# Side-chain swaps in an antibody against a thiamine-binding protein domain

A serine on one of the target's helices stood out in this site, forming hydrogen bonds with two heavy-chain loops of the starting antibody Fv. The target was a thiamine-binding protein domain-containing protein from Nitrososphaerota. None of these antibodies was made or assayed; all structures and binding effects were predicted.

Target sequence: MNNLPIVDAEISIEPIGTSDTSMGKEVAAAYNAIRSIQNLKVTLTPMSTQIESDNLDDILQAIRIAHNSAKSSGVKRVISTIRIDERLDKPNTMEEKVQSVKAKVS

Starting Fv: VH: EVQLVQSGAEVKKPGESLKISCKGSGYEFTNFQIGWVRQMPGKGLEWMGIIYVVDGYTRYSPSFQGQVTISADKSITTAYLQWSSLKASDTAMYYCARNGYNPPLAYWGQGTLVTVSS VL: DIVMTQTPLSSPVTLGQPASISCRSSQSLVSSQGRNFLSWLQQRPGQPPRLLIYDASNRASGVPDRFSGSGAGTDFTLKISRVEAEDVGVYYCMQVHRYPNTFGGGTKVEIK

Folding the sequences together gives this model.
Amino acid sequence: MNNLPIVDAEISIEPIGTSDTSMGKEVAAAYNAIRSIQNLKVTLTPMSTQIESDNLDDILQAIRIAHNSAKSSGVKRVISTIRIDERLDKPNTMEEKVQSVKAKVS
Amino acid sequence: EVQLVQSGAEVKKPGESLKISCKGSGYEFTNFQIGWVRQMPGKGLEWMGIIYVVDGYTRYSPSFQGQVTISADKSITTAYLQWSSLKASDTAMYYCARNGYNPPLAYWGQGTLVTVSS
Amino acid sequence: DIVMTQTPLSSPVTLGQPASISCRSSQSLVSSQGRNFLSWLQQRPGQPPRLLIYDASNRASGVPDRFSGSGAGTDFTLKISRVEAEDVGVYYCMQVHRYPNTFGGGTKVEIK
Repeated sequence: MNNLPIVDAEISIEPIGTSDTSMGKEVAAAYNAIRSIQNLKVTLTPMSTQIESDNLDDILQAIRIAHNSAKSSGVKRVISTIRIDERLDKPNTMEEKVQSVKAKVS
Repeated sequence: EVQLVQSGAEVKKPGESLKISCKGSGYEFTNFQIGWVRQMPGKGLEWMGIIYVVDGYTRYSPSFQGQVTISADKSITTAYLQWSSLKASDTAMYYCARNGYNPPLAYWGQGTLVTVSS
Repeated sequence: DIVMTQTPLSSPVTLGQPASISCRSSQSLVSSQGRNFLSWLQQRPGQPPRLLIYDASNRASGVPDRFSGSGAGTDFTLKISRVEAEDVGVYYCMQVHRYPNTFGGGTKVEIK
């Protein structure tokens, strides 16, 4: 009716075939490419890039772009770990998820 | 300083191929998308499609799916719009525009006039 | 596809008088974050389109404050508080919420 879906996702990209195990240029390239997507909230965290949209198609598009952006620069394999979370009974943003936990910490 | 510079006007015959260009400068090309817009003589604006220049992914308006090809060469920061076989009804002005944030569609090319006549 | 309907088709205006342009979408343009993905473009004779308003109400850089946008959901309005000679042209609304992006049919503003 008037409830917009909220789809949250996180993507963790692990490029294979280089000696660099830190946050690399592959993660930076993915972040830069997806943060230009309108209707997408993008948050970089130490372990992953988190994304939020009101539709699944934008999430899937962002995942594709992020994974493909990591393929350059001599990388021989890309492993991406993806979690998609959509609460159907009550849409819930990433901020609301964090605030709900913070309100219960005592 | 963000600029989109399009290739010059074209006069073509039906059945000929054509590839027109849109060169971006003054920004990181791979961070944004390039959209193409048609304006037929005396008519309004029509969204043709978009390319994510980082990986070449495209989306087309249903009216243009299979009718044109959108592509990009990120090494020279250039996007392309291409026909394999032009029709007289392809006579129009074609614009490229930068899509993405900050804000979307703030930057437009100057337009490329394509005239297709026998 | 989201259909964008603009009215009027033509708006002849006396210099210094206001102009108002309406745009209606066949579907809501509001995101879960409350943003309205509606842009207004100006096309002066012989020129490419120029962004005036994004997110329904935000003026783009360099746009005079006589231009204002309002509305939400499916109903949007562009107003020019005092029309100047340089404001002659065609104005388009455009939704950027869903692919394919779509334009209104245009409203010609001219001096009478």

Residues were numbered sequentially along each chain, not by an antibody scheme. Each candidate was built from the best design so far, called the template.

## Candidate 1

Heavy-chain T30F/D55Q replaced Thr30, which grazed target Ala33, and Asp55, which formed a salt bridge with target Arg64 and a hydrogen bond with Asn68. The modelled interaction got much weaker. No reliable pose emerged, possibly because neutral glutamine could not keep the salt bridge, although the bulky phenylalanine may have contributed.

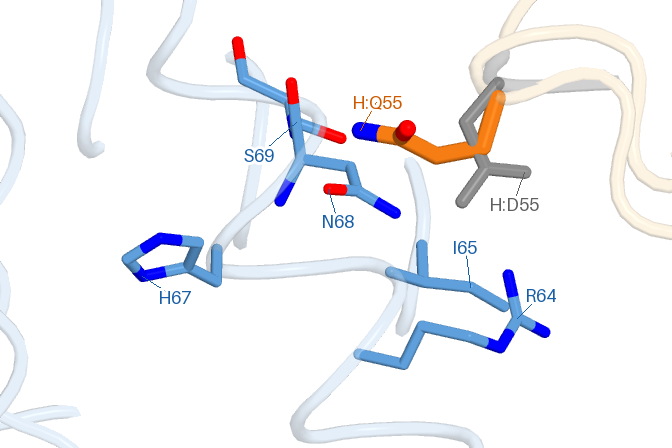
Heavy-chain D55Q near target Arg64 and Asn68, with the old side chain gray, the new one orange and target residues blue. In every panel, a dashed line is a polar contact in that particular model; the text counts only contacts that most of the models share.

## Candidate 2

Heavy-chain Q33K accompanied light-chain R35Y/F37Y. The glutamine had hydrogen-bonded to target Ser36, the arginine had no steady partner, and the phenylalanine lay against target Gln38 and Asn39. These swaps were expected to hurt badly. The complex could not be placed with confidence; lysine may have suited the serine contact poorly.

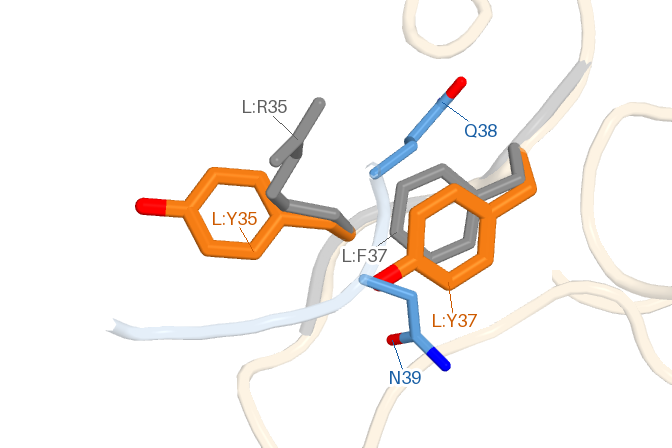
Light-chain R35Y/F37Y with target Gln38 and Asn39.

## Candidate 3

Heavy-chain Y57A removed a ring resting on target Arg64, while light-chain S31G trimmed a serine skimming target Leu4, Asn39 and Asp54. Predicted binding hardly changed, and the template was kept. Alanine only brushed the arginine and glycine stayed in light contact, suggesting that neither original side chain was essential.

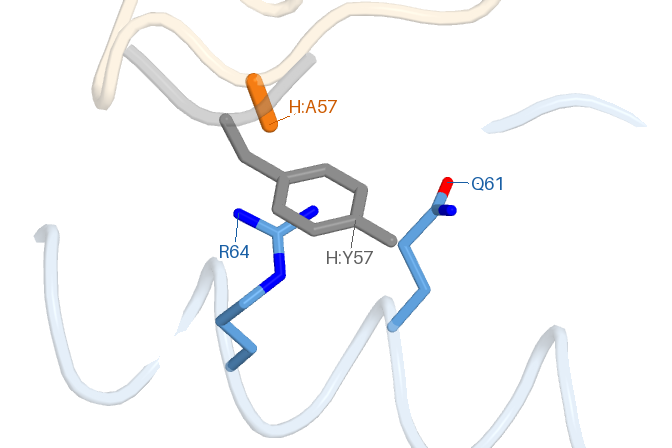
Heavy-chain Y57A with target Gln61 and Arg64.

## Candidate 4

Heavy-chain F32W/D55N altered a phenylalanine grazing target Ser36 and the aspartate paired with target Arg64; light-chain R35K changed a residue without steady contacts. A much weaker modelled interaction followed, with no dependable pose. Asparagine kept aspartate's shape but not its charge, a plausible cause that the other swaps left unproven.

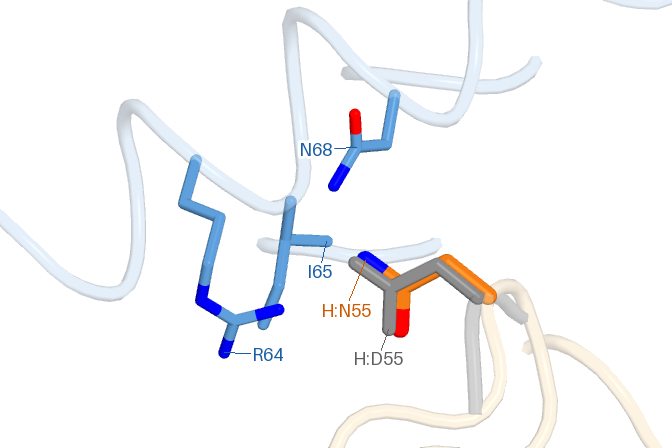
Heavy-chain D55N with target Arg64, Ile65 and Asn68.

## Candidate 5

Heavy-chain Y52W replaced a tyrosine that contacted target Ile37, Gln61 and Ile65 and hydrogen-bonded to that glutamine. Light-chain Y99V replaced one that barely reached target Gln61. The modelled interaction held about level, so the template stood. Valine made no steady contact, but tryptophan still covered target Gln61 and Ile65, so aromatic packing perhaps mattered more than the hydrogen bond.

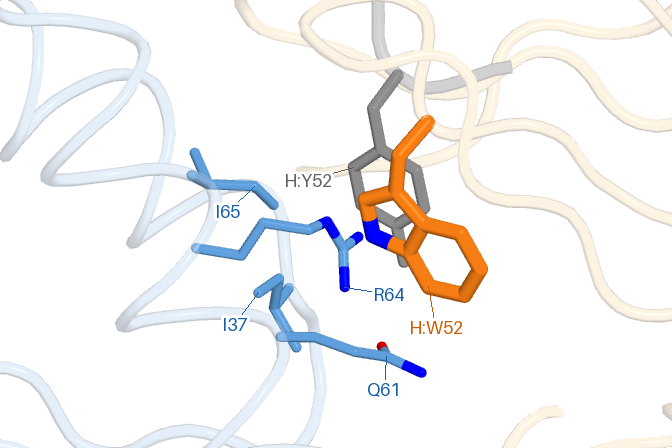
Heavy-chain Y52W with target Ile37, Gln61 and Ile65.

## Candidate 6

Heavy-chain P103I and light-chain V30L changed a proline with no steady target contact and a valine brushing target Leu4. The pair was expected to help and entered the template. Neither residue gained contacts itself, but heavy-chain Gln33 now leaned on target Ile37. New hydrogen bonds also joined heavy-chain Asn99 to target Ser36 and light-chain Val96 to target Gln38, suggesting an indirect effect on loop shape.

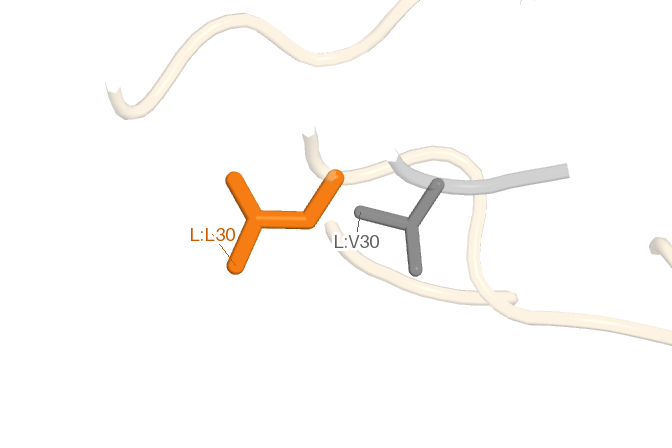
Close-up of light-chain V30L.

## Candidate 7

Heavy-chain V54S removed a valine nestled against target Ile65 and Ser69, and light-chain S31Q lengthened a serine skimming target Asn2, Leu4, Asn39 and Asp54. The modelled interaction got weaker. The pose shifted, breaking hydrogen bonds from heavy-chain Gln33 and Tyr52, and both new residues made only glancing contacts. Serine was probably a poorer partner than valine for the target's isoleucine.

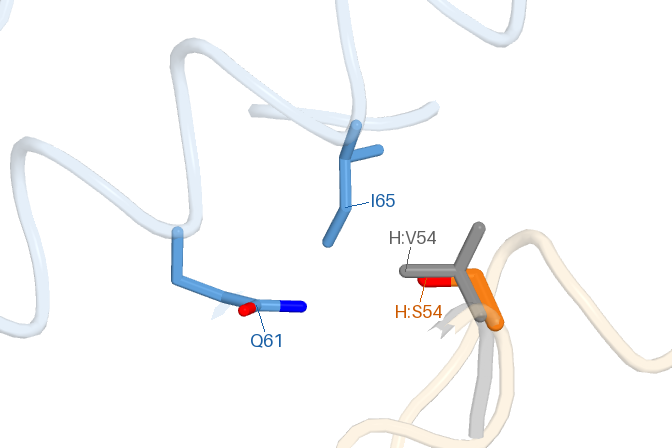
Heavy-chain V54S with target Gln61 and Ile65.

## Candidate 8

Heavy-chain F32L replaced a ring that now rested on target Ser36, and light-chain L30W enlarged the leucine grazing target Leu4. Together they were expected to hurt considerably. The new leucine lost the serine contact, tryptophan added nothing, and heavy-chain hydrogen bonds to target Gln61 and Asn68 disappeared. Either swap might have unsettled the loops.

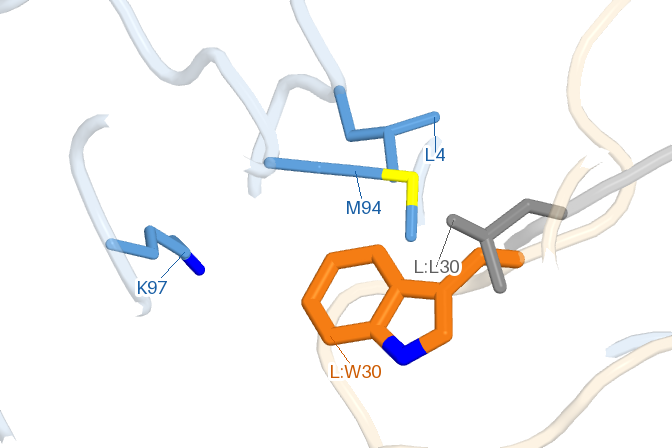
Light-chain L30W with target Leu4, Met94 and Lys97.

## Candidate 9

Heavy-chain Y52R/D55W/N102Q changed the tyrosine over target Ile37, Gln61 and Ile65, the aspartate engaging target Arg64 and Asn68, and an asparagine brushing target Arg35 and Leu40. The modelled interaction weakened sharply, leaving no trustworthy pose. Putting charge beside two isoleucines while removing a salt bridge probably mismatched both patches.

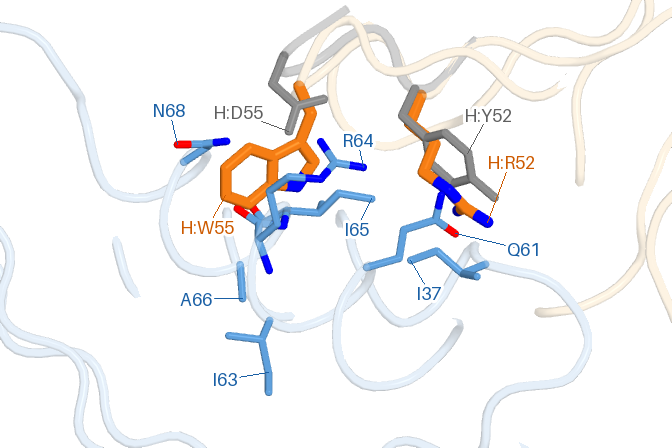
Heavy-chain Y52R/D55W with target Ile37, Gln61, Arg64, Ile65 and Asn68.

## Candidate 10

Heavy-chain F32W/D55G/R59L replaced the ring on target Ser36 and the salt-bridge partners of target Arg64 and Asp58. Predicted binding was far weaker. With the pose uncertain, new contacts could not be assigned, but removing two charge pairs was a likely cause.

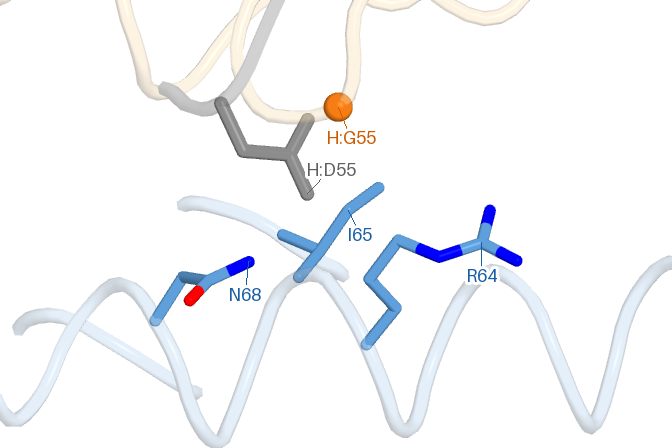
Heavy-chain D55G with target Arg64, Ile65 and Asn68.

## Candidate 11

Heavy-chain Y52W/V54T altered both residues lying on target Ile65. This combination was expected to hurt. Both replacements kept their packing, but the tyrosine's hydrogen bond to target Gln61 vanished, as did one between light-chain His97 and target Asn39. Since Y52W had been tolerated in candidate 5, suspicion fell on threonine's added polarity.

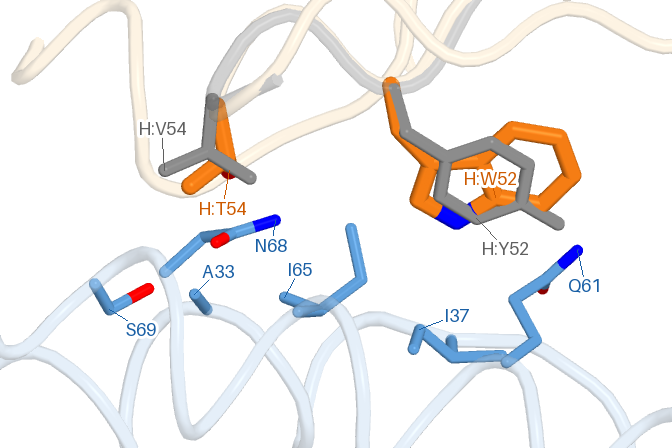
Heavy-chain Y52W/V54T with target Ile37, Gln61, Ile65 and Ser69.

## Candidate 12

Heavy-chain N102E changed the asparagine brushing target Arg35 and Leu40, and light-chain F37L the ring against target Asn39. The modelled interaction got stronger, and both swaps were carried forward. Leucine preserved the packing, and light-chain His97 gained a hydrogen bond to target Asp54. Glutamate only grazed target Arg35, though longer-range charge attraction may have contributed.

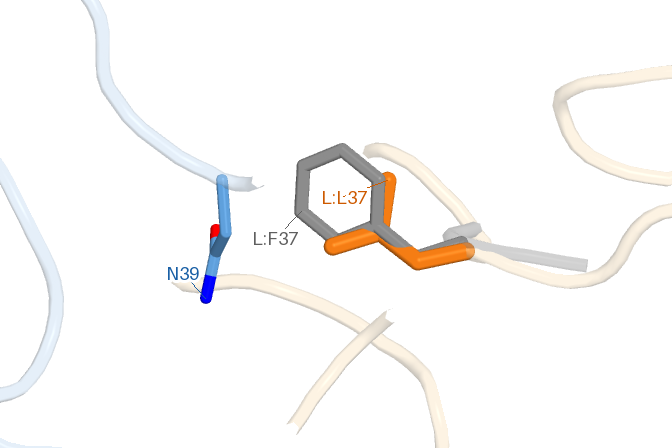
Light-chain F37L with target Asn39.

## Candidate 13

Heavy-chain Y52H changed the ring over target Ile37, Gln61 and Ile65. Light-chain Q33I/H97R replaced a glutamine hydrogen-bonded to target Glu52 and a histidine bonded to target Asn39 and Asp54. The set was expected to hurt greatly. The new histidine kept the packing, isoleucine met target Leu40 and Lys41, and arginine formed a salt bridge with target Asp54. Lost hydrogen bonds to target Gln38, Asn39 and Glu52 may have outweighed those contacts.

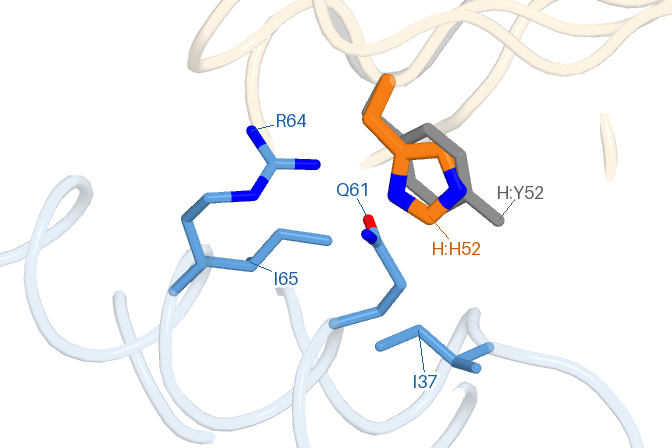
Heavy-chain Y52H with target Ile37, Gln61 and Ile65.

## Candidate 14

Heavy-chain N31Y came with light-chain S32G/V96S. The asparagine had contacted target Asn32 and Ser36, the serine lay on target Ile6, and the valine's backbone bonded to target Gln38. A stronger modelled interaction made this the template. Tyrosine extended the packing to target Ala29, glycine's backbone bonded to target Asp54, and the new serine kept valine's backbone bond. The larger ring and a more flexible light-chain loop could each have contributed.

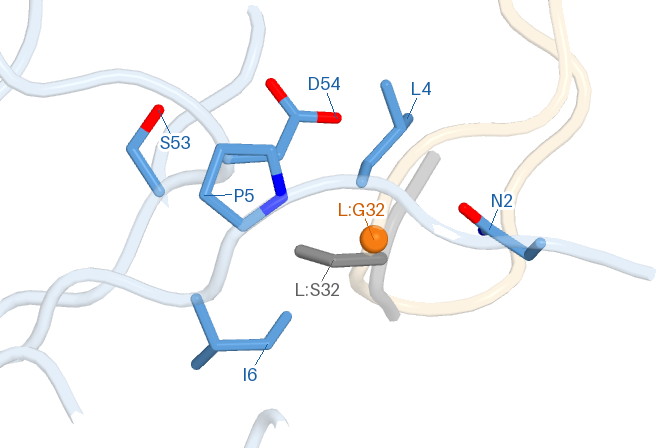
Light-chain S32G with target Ile6, Ser53 and Asp54.

## Candidate 15

Heavy-chain D55E/E102K lengthened the aspartate engaging target Arg64 and Asn68 and reversed the charge beside target Arg35. The modelled interaction got weaker. The new glutamate held target Asn68 but lost the salt bridge, while lysine merely brushed target Ser36. Excess side-chain length, repulsion from target Arg35, or both may have been responsible.

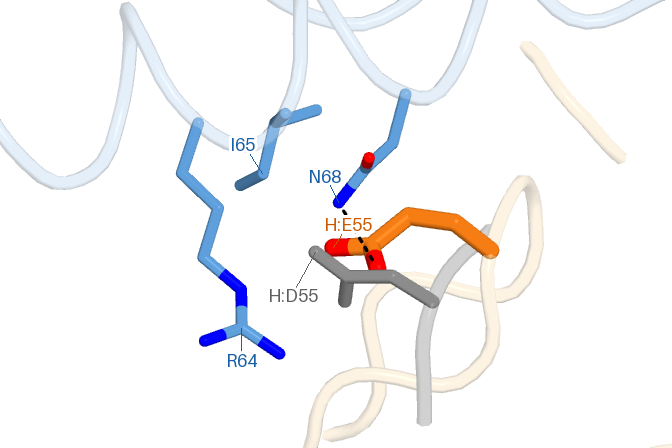
Heavy-chain D55E with target Arg64, Ile65 and Asn68.

## The design and its target

Candidate 14 was the best overall, with a confidently modelled interface and far stronger predicted binding than the start. It carried heavy-chain N31Y/N102E/P103I and light-chain V30L/S32G/F37L/V96S.

Final Fv: VH: EVQLVQSGAEVKKPGESLKISCKGSGYEFTYFQIGWVRQMPGKGLEWMGIIYVVDGYTRYSPSFQGQVTISADKSITTAYLQWSSLKASDTAMYYCARNGYEIPLAYWGQGTLVTVSS VL: DIVMTQTPLSSPVTLGQPASISCRSSQSLLSGQGRNLLSWLQQRPGQPPRLLIYDASNRASGVPDRFSGSGAGTDFTLKISRVEAEDVGVYYCMQSHRYPNTFGGGTKVEIK

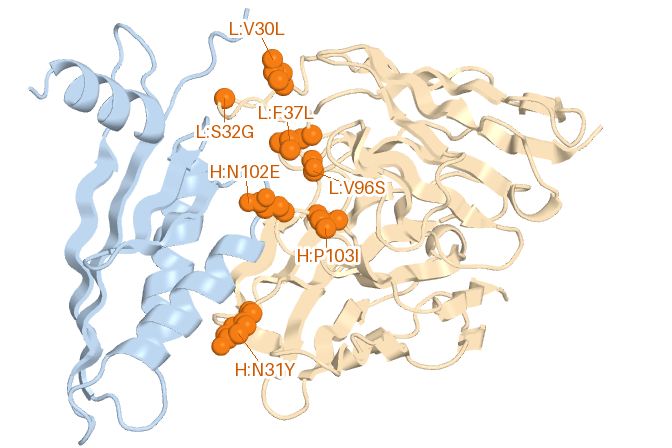
The final complex, with the target pale blue, the binder pale orange and side chains differing from the start as orange spheres.

On the heavy chain, the predictions favored a short acidic residue, Asp55, facing target Arg64 and Asn68. Every candidate replacing it fared worse, although each carried other swaps too. They also favored a large aromatic at position 52 and nonpolar Val54 over target Ile65. Heavy-chain Tyr31, Phe32, Gln33, Asn99 and Tyr101 surrounded target Ser36 with rings and hydrogen bonds, while acidic Glu102 sat near target Arg35.

On the light chain, the preferred pattern was largely polar: Gln33 bonded to target Glu52, His97 and Arg98 engaged target Asp54, and Ser96 and Asn101 held target Gln38. Glycine at position 32 and leucine at 37 sufficed where larger residues had been.

The predictions disfavored combinations that put polar residues at heavy-chain 54, replaced heavy-chain Phe32, placed lysine at heavy-chain 33 or 102, or broke the light chain's hydrogen bonds. Predicted gains came from swaps that left those central contacts intact and adjusted the loops around them.